The binder, an antibody Fv, covers two helices and the neighbouring loops on an AAA+ lid domain-containing ATPase protein from a Candidatus Lokiarchaeota archaeon. This surface mixes charged side chains, hydrophobic ones and exposed backbone. All structures and binding effects here are model predictions, so experiments might disagree.

Target: MIDFPIPEEEARKSIFKIHTRTLNIEGELNIKKLVELTEGATGADIKAICTEAGMFAIRKEARRIVKDDFIEAVNKVMNKMKDKALQSRMYT

Starting design: VH: EVQLVESGGGLVQPGGSLRLSCAASGFTFSKFAMNWVRQAPGKGLEWVSYISSYSDRTYYADSVKGRFTISRDNAKNSLYLQMNSLRAEDTAVYYCARLIDPLITNSNEDHWGQGTLVTVSS VL: DIQLTQSPSSLSASVGDRVTITCQASQDIGRFINWYQQKPGKAPKLLIYDASKLQTGVPSRFSGSGSGTDFTFTISSLQPEDIATYYCQQDFLFKSITFGGGTKVEIK

Predicted complex (target, then binder):
Amino acid sequence: MIDFPIPEEEARKSIFKIHTRTLNIEGELNIKKLVELTEGATGADIKAICTEAGMFAIRKEARRIVKDDFIEAVNKVMNKMKDKALQSRMYT
Amino acid sequence: EVQLVESGGGLVQPGGSLRLSCAASGFTFSKFAMNWVRQAPGKGLEWVSYISSYSDRTYYADSVKGRFTISRDNAKNSLYLQMNSLRAEDTAVYYCARLIDPLITNSNEDHWGQGTLVTVSS
Amino acid sequence: DIQLTQSPSSLSASVGDRVTITCQASQDIGRFINWYQQKPGKAPKLLIYDASKLQTGVPSRFSGSGSGTDFTFTISSLQPEDIATYYCQQDFLFKSITFGGGTKVEIK
Repeated sequence: MIDFPIPEEEARKSIFKIHTRTLNIEGELNIKKLVELTEGATGADIKAICTEAGMFAIRKEARRIVKDDFIEAVNKVMNKMKDKALQSRMYT
Repeated sequence: EVQLVESGGGLVQPGGSLRLSCAASGFTFSKFAMNWVRQAPGKGLEWVSYISSYSDRTYYADSVKGRFTISRDNAKNSLYLQMNSLRAEDTAVYYCARLIDPLITNSNEDHWGQGTLVTVSS
Repeated sequence: DIQLTQSPSSLSASVGDRVTITCQASQDIGRFINWYQQKPGKAPKLLIYDASKLQTGVPSRFSGSGSGTDFTFTISSLQPEDIATYYCQQDFLFKSITFGGGTKVEIK
């Protein structure tokens, strides 16, 4: 019996590659680490993370996206996801 | 081989200024963010400052904000720390460091200089 | 500010003993913890990064574990060359890097 890889992880890797290819990022981005930080994220969430990372850099008038921009973006998007889940449980 | 060599330490009176330098070799300096970390005699490590590879991001510990300025010259492979309004509590060995970055591929090696001593004393 | 509370501040153990050092963060920092070894008169040396990953060239008797706020560093069999001070360090955000207070390890 052949075990198939978990498509969710490979799919998230591919989606991160798509949405980061046009970003001006300091260094070569560790996609594997980003996938690890975003367990449960949808493709739309990943697109939002990459967009927010770019926006954090723009607000700081920086030329490049750095680690902190991505971490803040991950936290913003993933916390919004958790807040929606919490609010749903509160009203059931 | 990666080398980081600090210089510019010495004895200075409170309120004085010093400029620390760090000469880098053995790696492409312009590709890496750099840090200063200090250690007061007999005490633990304290992060001081960060500068991104193109100098468009700088961060400072609260204890030094407004007094210290980090800078770099990528053409000279050099990192600097301008220290103004020095206080007795700034007395420490100052390390130049290339710290790891978990979001950058193959940025899992750190490198430190041997440090330069700054003594702030009346 | 993310504070790291490292325990104990010092310890003495015999060669071959298991040594355990803990580090507690004041907020959830995921796995953004590193462990450094510093010998007297020398710069710190990275041993463990990303909570549990062993740096190249570091002996396998060193290990790290934990996630969130509670982290553990272990020397499975203390050797004479392991006399040093050990520091945890968090890099959750580069704008606010912090170190633990350190643990001095001595041989009885």

Numbering is sequential along each chain. Binder residues are marked HC (heavy chain) or LC (light chain).

## Mutant 1: HC position 103

HC L103E replaces a CDR-H3 leucine that rests against target Lys33, Leu34, Lys67 and Ile71 and pairs backbones with Asn30. The mutant ranks far lower than the starting design, with no reliable placement. Burying a carboxylate among these hydrocarbon groups is probably costly.

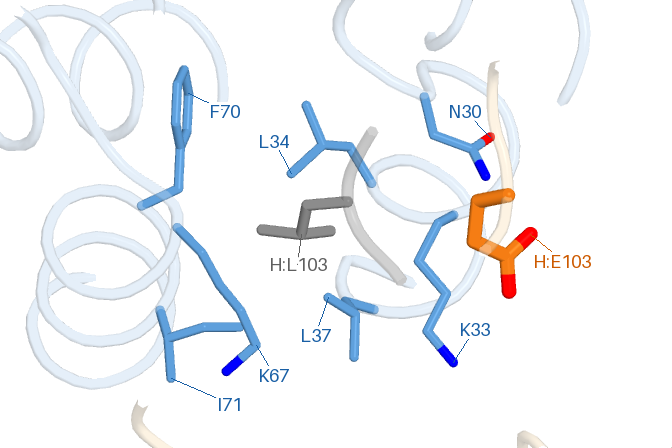
HC L103E overlaid on the earlier pose near target Leu34 and Ile71, with the old side chain gray, the new orange and the target blue. In every panel, a dashed line is a polar contact in that particular model; the description keeps to bonds found in a majority of the models.

## Mutant 2: CDR-H2 and CDR-L3

HC S52E and D56N accompany LC L93I and K95Q. HC Ser52 grazes target Glu26, and HC Asp56 hydrogen-bonds to the Arg63 and Arg64 backbone. LC Leu93 contacts target Asp68 and Ile71, while LC Lys95 salt-bridges Glu72.

Predicted binding is greatly reduced, and the pose is uncertain. Repulsion from target Glu26 or losing the salt bridge could contribute.

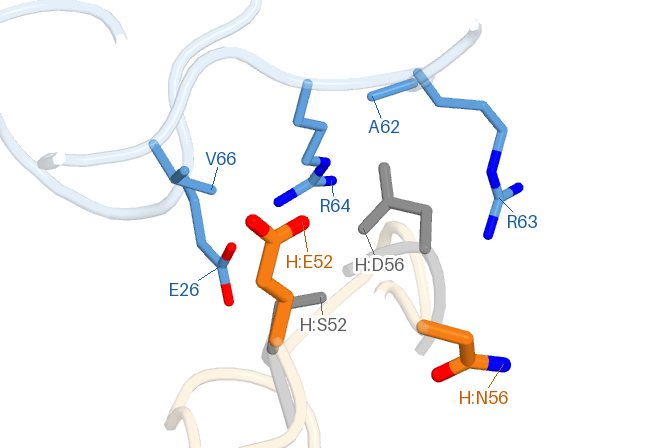
HC S52E and D56N overlaid on the earlier pose near target Glu26, Arg63 and Arg64.

## Mutant 3: two aspartates

HC D101N alters a residue skimming target Lys67, and LC D50G removes a salt-bridge partner of Lys33. The pair ranks worse. HC Asn101 remains marginal and LC Gly50 makes no lasting contact, so the missing bridge is a plausible cause.

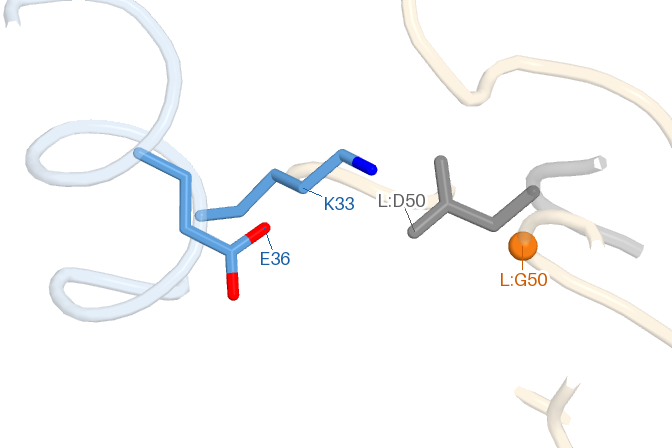
LC D50G beside target Lys33 and Glu36.

## Mutant 4: around the lysines

HC L103V shortens the leucine by target Leu34 and Ile71. LC D50Y, D91E and K95Y change residues bonded to target Lys33, Lys67 and Glu72, respectively.

This mutant is predicted to bind worse. HC Val103 packs only against target Lys67, and both tyrosines forfeit salt bridges. Together, these losses seem to outweigh LC Glu91's new bridge to that lysine.

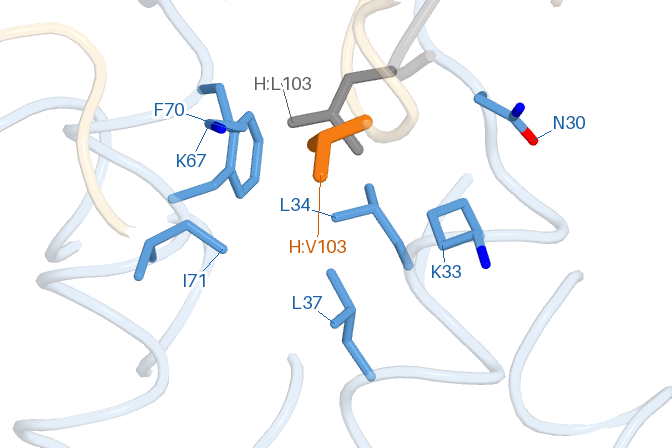
HC L103V among target Lys33, Leu34, Lys67 and Ile71.

## Mutant 5: HC position 57

HC R57Y replaces an arginine that salt-bridges target Asp69 but lies near the like charge of Lys60. Predicted binding is essentially unchanged. The pose shifts, with the tyrosine hydrogen-bonding to target Asp69 and lying against Lys60, while HC Ser53 loses its hydrogen bonds to Glu26. Gains and losses apparently cancel.

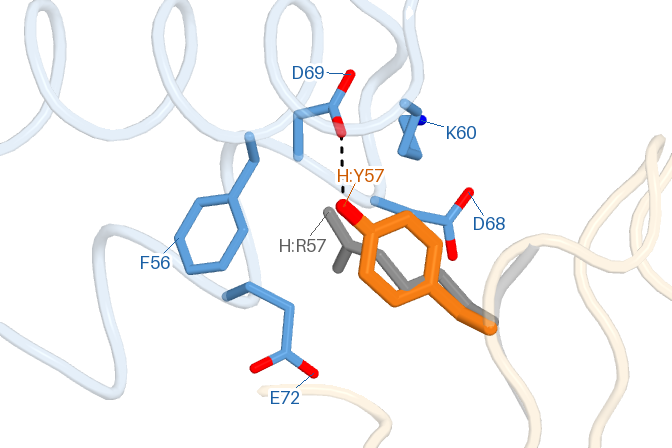
HC R57Y near target Lys60 and Asp69, with the old binder overlaid on the new pose.

## Mutant 6: LC positions 93 and 94

LC L93F and F94N change a leucine touching target Asp68 and Ile71 and a phenylalanine leaning on Lys67. The mutant ranks higher and becomes the running best. LC Phe93 also reaches target Glu72, and LC Asn94 hydrogen-bonds to Lys67. Either broader packing or the polar partner could explain the gain.

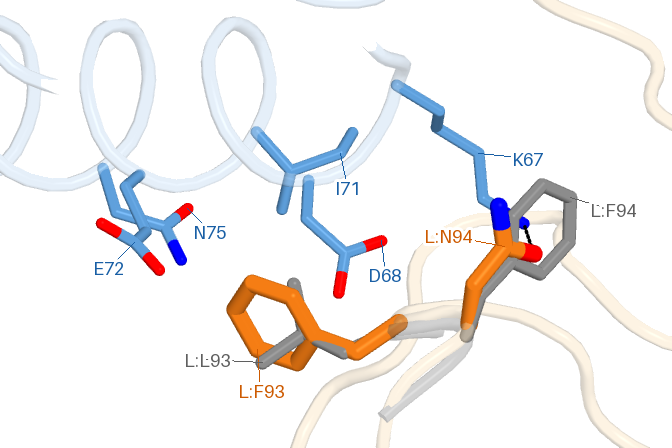
LC L93F and F94N with target Lys67, Asp68, Ile71 and Glu72.

## Mutant 7: LC positions 31 and 91

LC R31N removes a positive charge near target Lys33, while LC D91Y replaces an aspartate whose backbone bonds to Lys67. Predicted binding is reduced. LC Asn31 hydrogen-bonds to target Lys33, LC Tyr91 keeps the backbone bond, and CDR-H2 contacts rearrange. The contacts offer no clear explanation, though losing an acid near target Lys67 may matter.

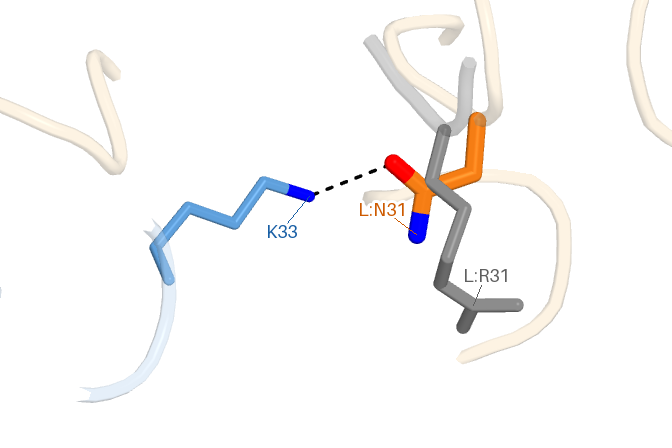
LC R31N beside target Lys33.

## Mutant 8: LC position 92

LC F92E swaps the ring covering target Ile71 for an acid. It ranks far worse, and no dependable pose emerges. As with HC L103E, charge seems unwelcome against this isoleucine.

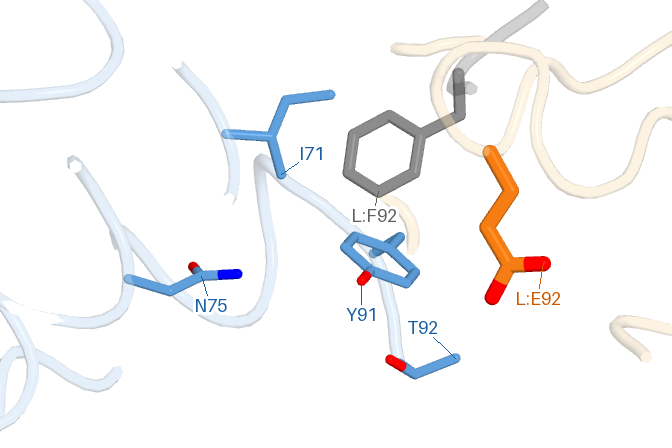
LC F92E near target Ile71 and Asn75.

## Mutant 9: HC position 102

HC P102I replaces a proline whose backbone hydrogen-bonds to target Asn30. Predicted binding is improved, making this the running best. The isoleucine keeps that bond and settles against target Lys33, while LC Asp91 gains a salt bridge to Lys67. Added packing or a subtly adjusted loop may be responsible.

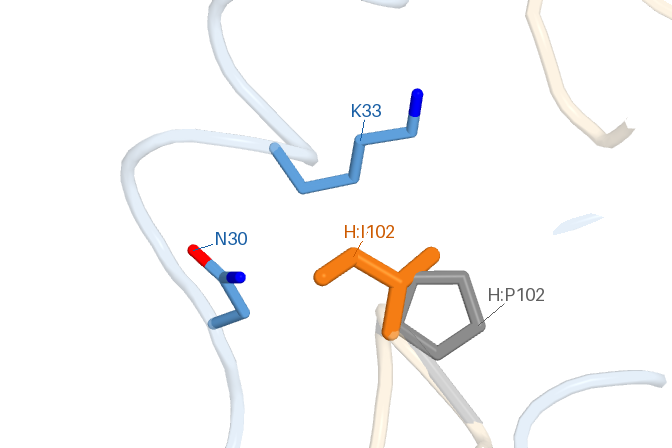
HC P102I with target Asn30 and Lys33.

## Mutant 10: HC position 54

HC Y54T removes a ring lying against target Arg63 and Arg64. The ranking hardly moves. The threonine still touches target Arg64, and its backbone hydrogen-bonds to Arg63, suggesting the ring is dispensable.

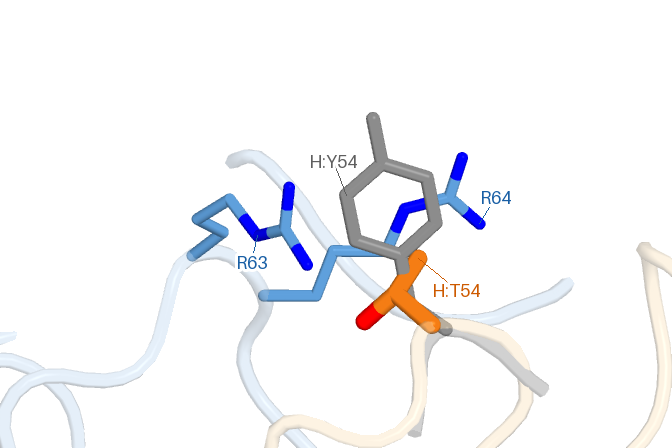
HC Y54T beside target Arg63 and Arg64.

## Mutant 11: HC position 54 again

HC Y54F takes only the hydroxyl from that tyrosine by the target's arginines. This mutant ranks about level with the running best. Phenylalanine contacts both arginines, so the hydroxyl probably adds little.

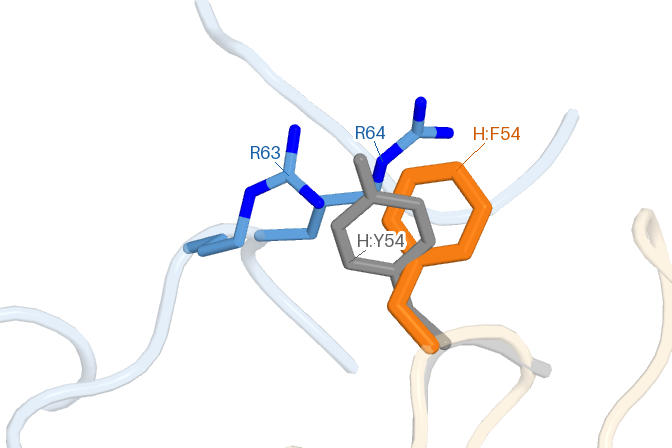
HC Y54F beside target Arg63 and Arg64.

## Mutant 12: three loops

HC D56Y and R57H change residues bonded to the target's Arg63 backbone and to Asp69, respectively. HC I102L alters a contact with target Lys33, and LC F32Y a ring against Lys33, Leu37 and Ile71.

The mutant is predicted to bind far worse and cannot be placed with confidence. Lost polar bonds or a hydroxyl on the hydrophobic patch might contribute, but no mutation is isolated.

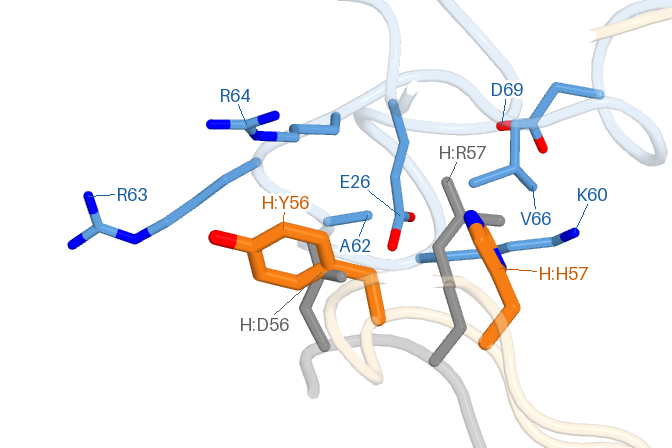
HC D56Y and R57H near target Arg63, Arg64 and Asp69.

## Mutant 13: both CDR3 loops

HC I102T and T105S change residues touching target Lys33 and, faintly, Glu28. LC D91E lengthens the acid paired with target Lys67, and LC F92Y adds a hydroxyl to the ring on Ile71.

The combination ranks better and takes over as the running best. HC Thr102 hydrogen-bonds to target Lys33 while still packing there, and HC Ser105 pairs backbones with Glu28. LC Tyr92 retains target Ile71 and hydrogen-bonds to Asn75. Both LC Glu91 and HC Asp101 now bridge target Lys67. Adding polar bonds while preserving hydrophobic cover likely helps, though the credit cannot be divided.

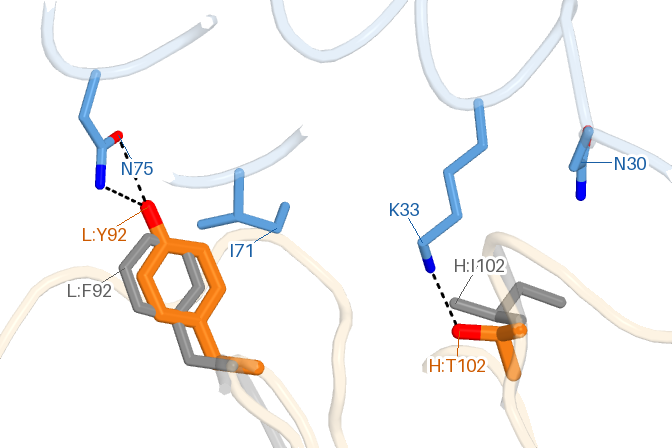
LC F92Y and HC I102T with target Asn30, Lys33, Ile71 and Asn75.

## Mutant 14: CDR-H1 and CDR-H2

HC A33K, S53V, D56E and Y59L come together. HC Ala33 brushes target Glu26, to which HC Ser53 hydrogen-bonds. HC Asp56 bonds to the target's Arg63 backbone, and HC Tyr59 just reaches Asp68.

Predicted binding is sharply reduced. In a shifted pose, HC Lys33 bridges target Asp68 and HC Glu56 bridges Arg64, but HC Val53 makes no hydrogen bond and HC Tyr54 leaves both arginines. The new salt bridges may not repay the disturbed fit.

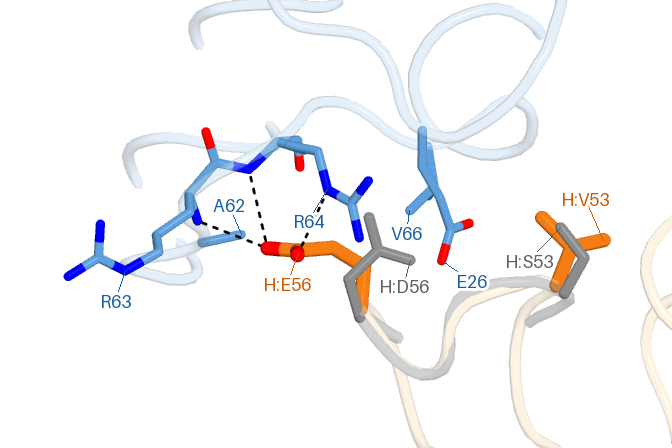
HC S53V and D56E near target Glu26 and Arg64, with the old binder overlaid on the new pose.

## Mutant 15: HC position 53

HC S53A deletes the hydroxyl bonded to target Glu26. Predicted binding stays about the same. Alanine keeps the backbone bond and packing, so the hydroxyl appears optional.

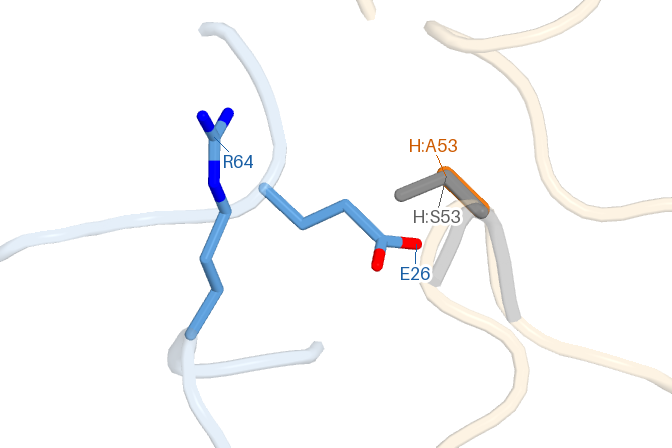
HC S53A near target Glu26 and Arg64.

## What the predictions favor

Mutant 13 is the overall best, ranking far above the start. It carries HC P102T and T105S with LC D91E, F92Y, L93F and F94N.

Final design: VH: EVQLVESGGGLVQPGGSLRLSCAASGFTFSKFAMNWVRQAPGKGLEWVSYISSYSDRTYYADSVKGRFTISRDNAKNSLYLQMNSLRAEDTAVYYCARLIDTLISNSNEDHWGQGTLVTVSS VL: DIQLTQSPSSLSASVGDRVTITCQASQDIGRFINWYQQKPGKAPKLLIYDASKLQTGVPSRFSGSGSGTDFTFTISSLQPEDIATYYCQQEYFNKSITFGGGTKVEIK

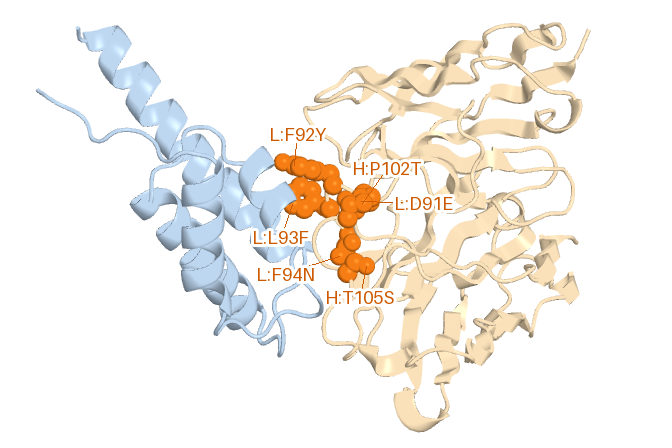
The final complex, with the target pale blue, the binder pale orange and side chains differing from the start as orange spheres.

The predictions favor hydrophobic cover over target Leu34, Leu37 and Ile71, supplied by HC Leu103 and aromatic rings at LC 32, 92 and 93. Around this core, they favor acids at LC 50 for target Lys33 and at LC 91 and HC 101 for Lys67, plus LC Lys95 for Glu72, although these charges are never tested alone. The best design also places neutral polar groups at HC 102 and LC 94 and pairs CDR-H3's backbone with target Glu28 and Asn30.

HC 53, 54 and 57 each tolerate the single mutations tried. The changes to avoid are acids at HC 103 or LC 92 and, more tentatively, shortening HC Leu103, removing the salt bridges to target Lys33 and Glu72, or altering several CDR-H2 residues at once.